User: This nanobody is designed against coiled-coil-helix-coiled-coil-helix domain-containing protein 7 from Entelegynae.

Target sequence: MTTNFHQISNSEKFDEAKAQFKERVIRLNPCHKERDLSLNCLDEYYYARDKCQPYFDNYNNCRRFWGFVTKQRRKEGIKPHLPEPEDRDKVKAQYLPRYKP

Starting design: EVQLVESGGGLVQPGGSLRLSCAASRFKILSAEMYWVRQAPGKGLEWVSEIEPFDGTTKYPDSVKGRFTISRDNAKNTLYLQMNSLRPEDTAVYYCAASDFGLGDDVEDGFFDYRGQGTLVTVSS

Predicted starting complex, target first:
């Protein structure tokens, strides 16, 4: 395997790298769907970006909530501070009543 | 893989101006909460500006409001801090910092997803 072919890689390694990157994005950003909706809105409303403000607000609200959750778990010594994707629905239900925006 | 690289620091006289730059690679600053923070000699980190994802709402503490302006160039993926009316107490290492999903991190804990190595600003006669 040469350096050029390694960087271009065989199809199986390339597909695995894409899957790992996607999983990492989901794991690191609990608001990844809301971010994508904001980016998609910007693509659709190129000349009228003010129409996307509700999407921006939605993303920022999502970020603030999960920021609150990670701060609380850090204070409480609960790890991981940002829950894994499979735990997020449960953790959201636990913290939503405590969240004061 | 992700890098934030600050530049533009230096020695400046009181009342002078400087413009700091922070070039970001391998993530988009448009979708991240971006900050400038500073650390004066022997002190903890102090937040000095913030710009929100997408709509670009800016925030400043009273200590720099009216003198400092945060901005970004999304095409160059670069964050800026325009510092005017500089005072000796603004002497510090200035860091550009980021949170991908807007964690409300405590600046004193220094917790950000990414932070650069800093650029020194010295305000002295």
């Amino acid at each position: 395997m040469t350096t050029n072919f390694h960087q271009i890689s065989n199809s199986e390694k390339f597909d695995e790298a894409k899957a790992q990157f996607k999983e990492r994005v989901i794991r690191l950003n609990p608001c990844h769907k809301e971010r994508d909706l904001s980016l998609n809105c910007l693509d659709e409303y190129y000349y009228a970006r003010d129409k996307c403000q509700p999407y921006f607000d939605n993303y920022n609200n999502c970020r603030r909530f999960w920021g609150f959750v990670t701060k609380q778990r850090r204070k409480e010594g609960i790890k991981p501070h940002l829950p894994e994707p499979e735990d997020r629905d449960k953790v959201k239900a636990q913290y939503l009543p405590r969240y004061k925006p | 893989e992700v890098q934030l690289v600050e530049s533009g620091g230096g020695l400046v006289q009181p009342g002078g101006s400087l413009r700091l730059s922070c070039a970001a690679s391998r993530f988009k600053i448009l979708s991240a909460e971006m900050y400038w923070v500073r650390q004066a000699p022997g002190k903890g980190l102090e937040w000095v500006s913030e710009i929100e994802p997408f709509d670009g709402t800016t925030k400043y503490p009273d200590s720099v409001k009216g003198r400092f302006t945060i901005s970004r160039d999304n095409a160059k993926n670069t964050l800026y801090l325009q510092m005017n009316s500089l005072r000796p107490e603004d002497t510090a290492v200035y860091y550009c910092a980021a949170s991908d999903f807007g964690l409300g991190d405590d600046v004193e804990d220094g917790f950000f997803d990414y932070r650069g190595q800093g650029t020194l600003v010295t305000v002295s006669s």

How does it sit on the target?

Advisor: All structures and binding effects here are predictions, not measurements, and may be mistaken. Numbering runs sequentially along each chain, without an antibody scheme.

The binder meets a mostly helical surface. In CDR2, Phe54 lies against target Arg35, Ser38, Leu39, Leu42, Phe56 and Tyr59, and Pro53 rests on target Tyr59 and Arg63. Binder Glu33 and Glu52 form salt bridges with target Arg63 and Arg64, respectively. CDR3 covers target Leu28 through Pro30 and reaches Thr70 and Arg74. This design is our reference until a mutant outranks it.

User: What does E52D do?

Advisor: E52D is predicted to weaken binding. Glutamate pairs with target Arg64, whereas the aspartate mutant cannot be placed reliably. The charge is the same, so the shorter side chain may fail to reach its partner.

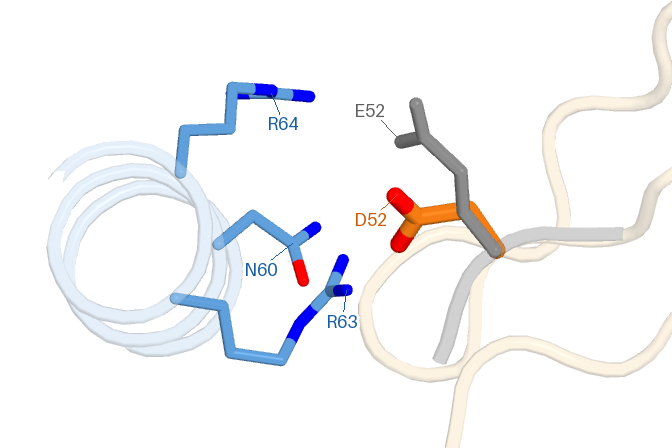
E52D overlaid on the reference pose, with the old side chain gray, the new one orange and target Asn60, Arg63 and Arg64 blue. Dashes in these pictures mark polar contacts in a single prediction; the text goes by what most predictions agree on, which may be fewer bonds.

User: And G104E, in CDR3?

Advisor: G104E leaves computed binding about level. Glycine grazes target Gly67, and glutamate only brushes target Lys71, without a salt bridge. Elsewhere, CDR1 gains contacts with target Leu39 and Leu42, while binder Asp55 loses its hydrogen bond to target Gln53.

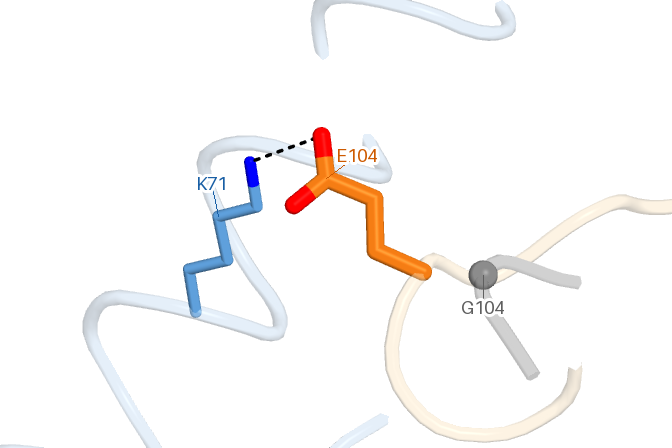
G104E beside target Lys71, with the earlier binder overlaid on the new pose.

User: What about D100Y in the same loop?

Advisor: The D100Y mutant is predicted to bind better and becomes the reference. Aspartate only skims the target, while tyrosine lies against target Leu28 and Asn29 and makes a backbone hydrogen bond to Arg63. The ring probably supplies useful packing surface. The pose also shifts, bringing binder Phe101 onto target Gly67 and Thr70 and taking binder Leu103 off that threonine, so the gain may not be purely local.

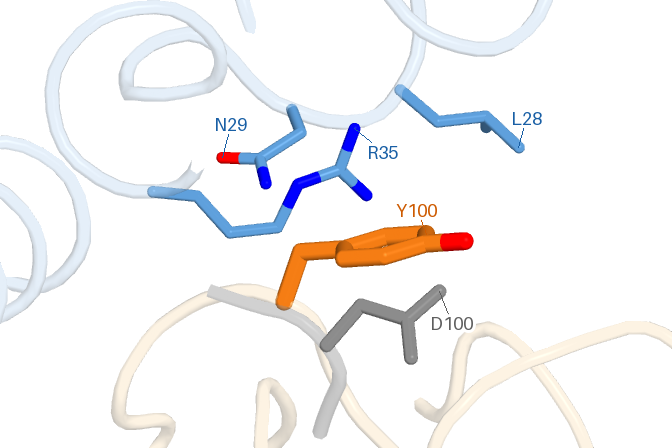
D100Y with target Leu28, Asn29 and Arg35.

User: How does F101I fare next door?

Advisor: Computed binding goes up sharply with F101I, which joins Tyr100 in the reference. Phenylalanine contacts target Pro30, Arg63, Trp66, Gly67, Thr70 and Leu82; isoleucine keeps only Pro30, Gly67 and Thr70. However, binder Gly102 gains a backbone-to-backbone hydrogen bond with target Arg63. The smaller, branched side chain may let the loop settle against the helix, with fit mattering more than breadth of contact.

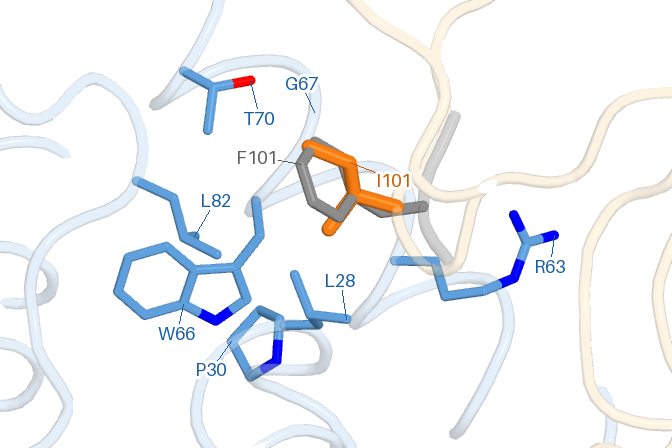
F101I with target Pro30, Arg63, Gly67, Thr70 and their neighbors.

User: What happens with D55S in CDR2?

Advisor: D55S is predicted to bind much like the reference. Aspartate hydrogen-bonds to target Gln53 but sits near the negative Asp57. Serine makes only glancing contacts, so losing the bond may offset relieving the repulsion.

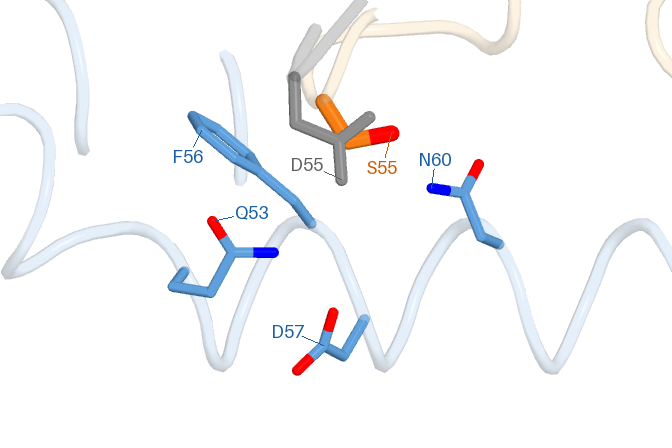
D55S with target Gln53, Phe56, Asp57 and Asn60.

User: And I101Y?

Advisor: I101Y is predicted to bind worse. Tyrosine keeps target Pro30 and Thr70, loses Gly67, and reaches Arg63, Trp66 and Leu82 as phenylalanine does. Both aromatics rank below isoleucine, suggesting that a bulky ring fits less comfortably here.

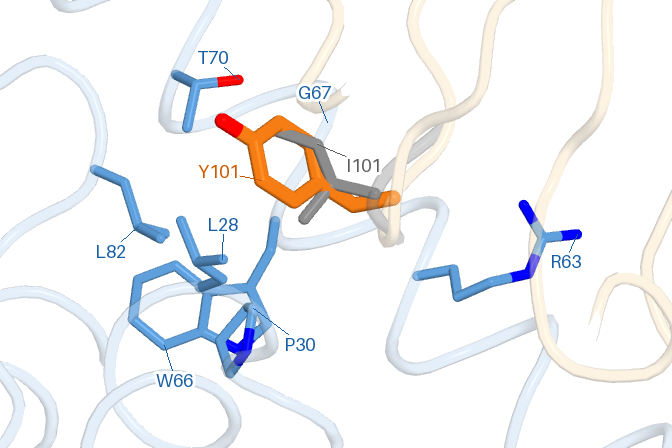
I101Y among target residues including Pro30, Trp66, Thr70 and Leu82.

User: What does D113W do, farther along CDR3?

Advisor: With D113W, computed binding goes down. Tryptophan presses against target Leu28, which aspartate hardly reaches, and binder Phe111 gains contact with target Thr70. These added contacts do not explain the decline.

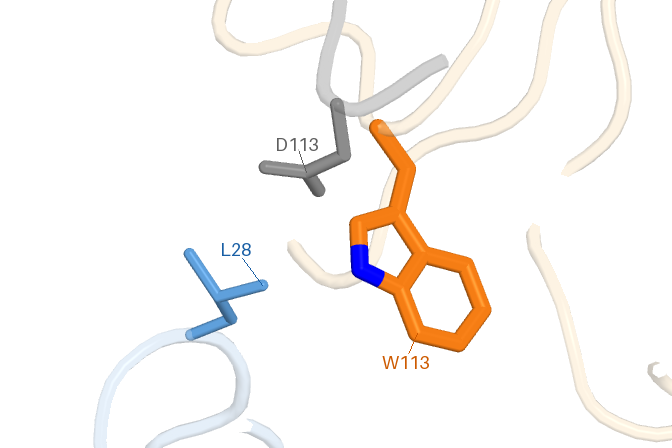
D113W beside target Leu28.

User: How about R26K in CDR1?

Advisor: R26K makes little difference to predicted binding. Both side chains are positive and merely graze target Phe21, so this position seems peripheral.

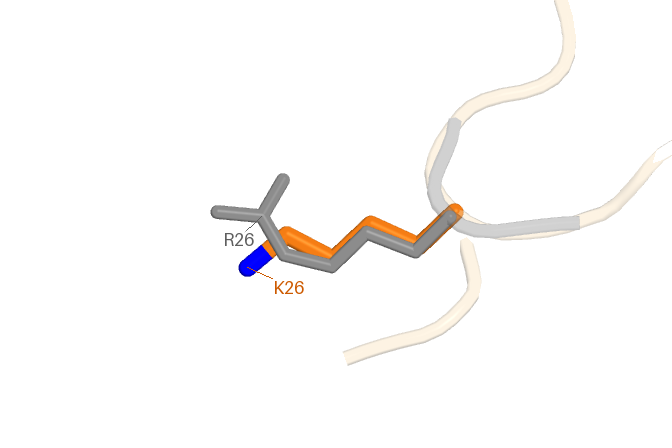
R26K, with no target residue near enough to draw.

User: What comes of Y100K?

Advisor: Y100K is predicted to weaken binding. Lysine still lies against target Leu28 and Asn29 and makes a backbone hydrogen bond to Arg63. With such similar partners, the difference may be that a flexible, charged chain covers this patch less well than a flat ring.

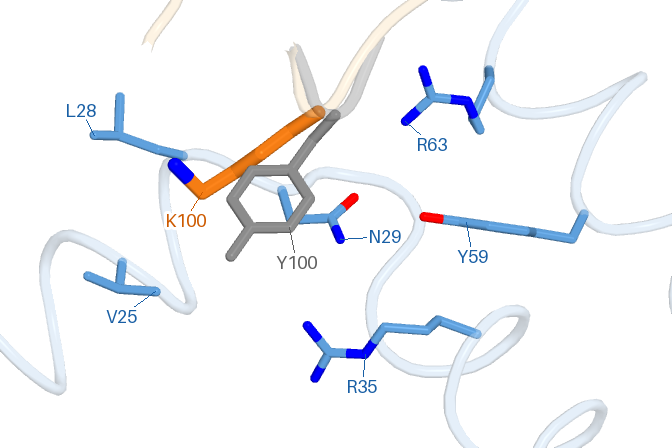
Y100K with target Leu28, Asn29, Arg63 and nearby residues.

User: And E33D in CDR1?

Advisor: Computed binding holds steady with E33D. Either acid forms the salt bridge to target Arg63, so this position appears to tolerate a shortening that binder position 52 does not.

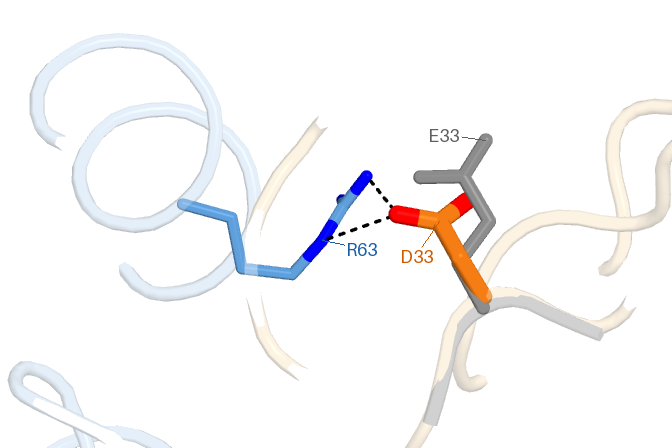
E33D beside target Arg63.

User: What about I101P?

Advisor: The I101P mutant is predicted to bind far worse. Contacts move from target Pro30, Gly67 and Thr70 to Asn29, Cys31 and Arg63. Proline constrains the backbone and lacks an amide hydrogen, which may distort the loop. Being compact and nonpolar is apparently not enough.

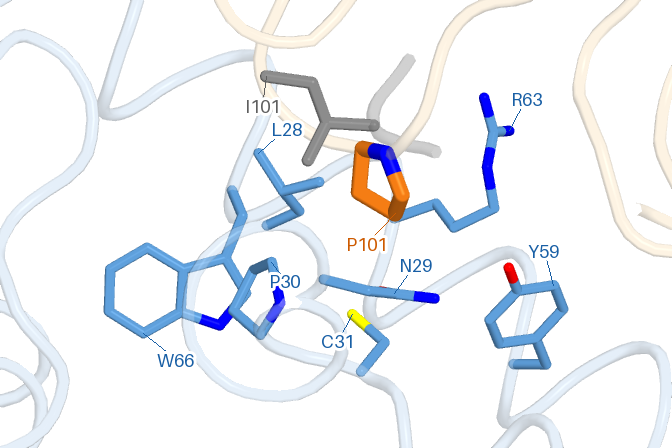
I101P among target residues including Asn29, Pro30, Cys31 and Arg63.

User: How does F54Y compare?

Advisor: Computed binding goes down steeply with F54Y. Phenylalanine nestles among target Ser38, Leu39, Leu42, Phe56 and Tyr59, while the mutant has no dependable placement. This largely hydrophobic pocket may lack room or a hydrogen-bond partner for the added hydroxyl.

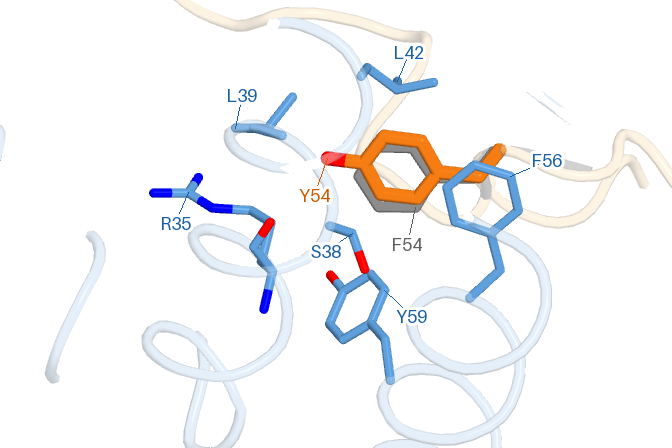
F54Y overlaid on the reference pose, with target Arg35, Ser38, Leu39, Leu42, Phe56 and Tyr59.

User: What does D55L do?

Advisor: D55L leaves predicted binding essentially unchanged. Leucine gives up the hydrogen bond to target Gln53, removes the charge near Asp57 and leans on Phe56, plausibly an even trade.

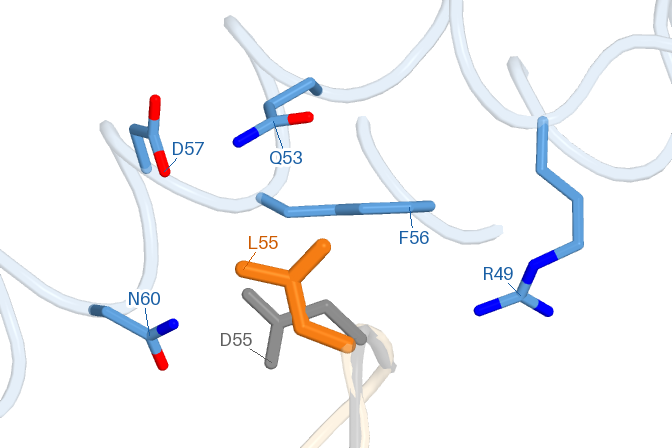
D55L with target Arg49, Gln53, Phe56, Asp57 and Asn60.

User: And D55Y?

Advisor: D55Y is also predicted to bind about as well as the reference. Tyrosine rests on target Gln53 and Phe56 and hydrogen-bonds to Asp57 instead of Gln53. Binder Ser31 gains contact with target Leu39, while binder Ile101 loses target Gly67. Quite different side chains seem acceptable here, and aspartate stays.

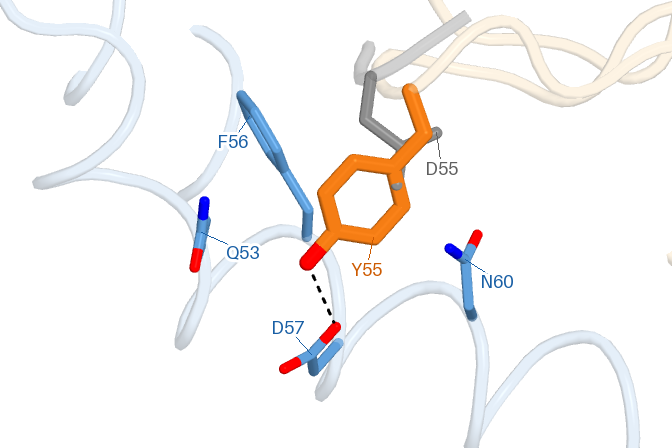
D55Y with target Gln53, Phe56, Asp57 and Asn60.

User: What happens with G102S in CDR3?

Advisor: G102S is predicted to strengthen binding and is carried into the reference. Serine preserves glycine's backbone hydrogen bond with target Arg63 and adds contact with Arg64. The small side chain may fill spare room beside the helix while making the loop less floppy.

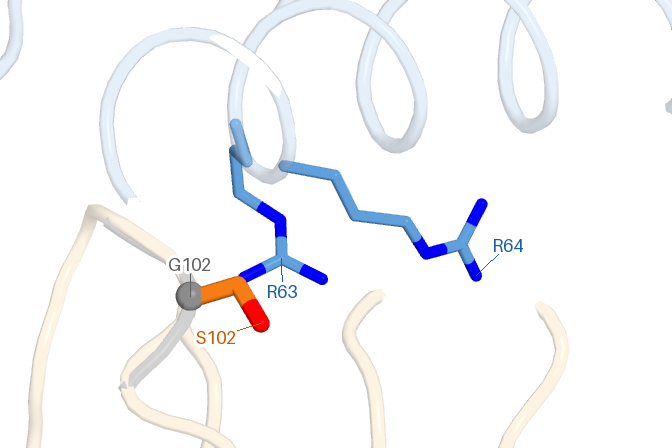
G102S with target Arg63 and Arg64.

User: How about Y100E?

Advisor: Y100E is predicted to bind worse. Glutamate touches and hydrogen-bonds to target Asn29, but loses the contact with Leu28 and the backbone bond to Arg63. A new salt bridge from binder Asp105 to target Lys71 apparently does not compensate. Aspartate, lysine and glutamate all trail tyrosine, suggesting a preference for an uncharged ring.

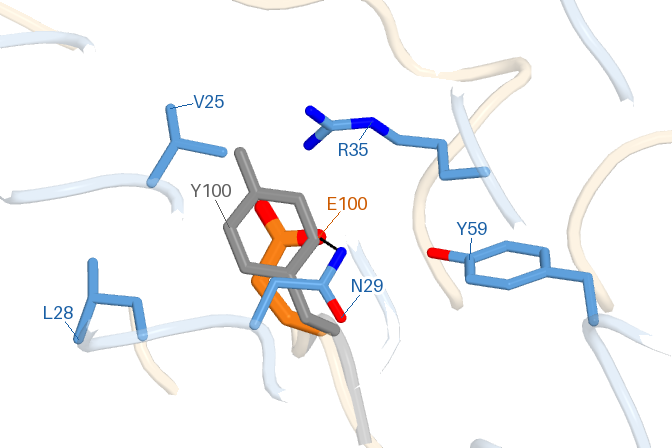
Y100E with target Val25, Leu28, Asn29, Arg35 and Tyr59.

User: Which design ranks highest overall?

Advisor: The one combining D100Y, F101I and G102S. It is predicted to bind far better than the start, and its interface is modelled with confidence.

Final design: EVQLVESGGGLVQPGGSLRLSCAASRFKILSAEMYWVRQAPGKGLEWVSEIEPFDGTTKYPDSVKGRFTISRDNAKNTLYLQMNSLRPEDTAVYYCAASYISLGDDVEDGFFDYRGQGTLVTVSS

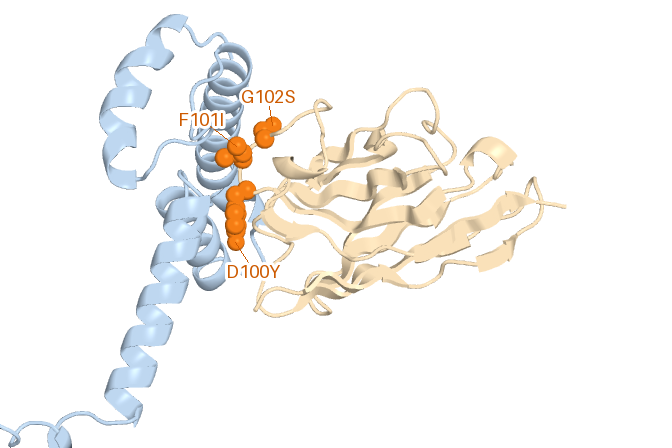
The whole final complex, with the target pale blue, the binder pale orange and the side chains that differ from the start as orange spheres.

User: What does this target want from a binder?

Advisor: The predictions favor Phe54 in the hydrophobic pocket around target Leu39, Leu42, Phe56 and Tyr59, plus acids facing target Arg63 and Arg64. Binder position 33 accepts either acid, while 52 prefers glutamate.

In CDR3, they favor tyrosine at 100 against target Leu28 and Asn29, a branched aliphatic isoleucine at 101 against target Pro30, Gly67 and Thr70, and a small serine at 102 beside target Arg63 and Arg64. Binder positions 26, 55 and 104 tolerate the mutations tried.

They argue against a hydroxyl on the binder's ring at 54, a shorter acid at 52, charge at 100, aromatics or proline at 101, and tryptophan at 113. On this surface, touching more of the target does not by itself improve predicted binding.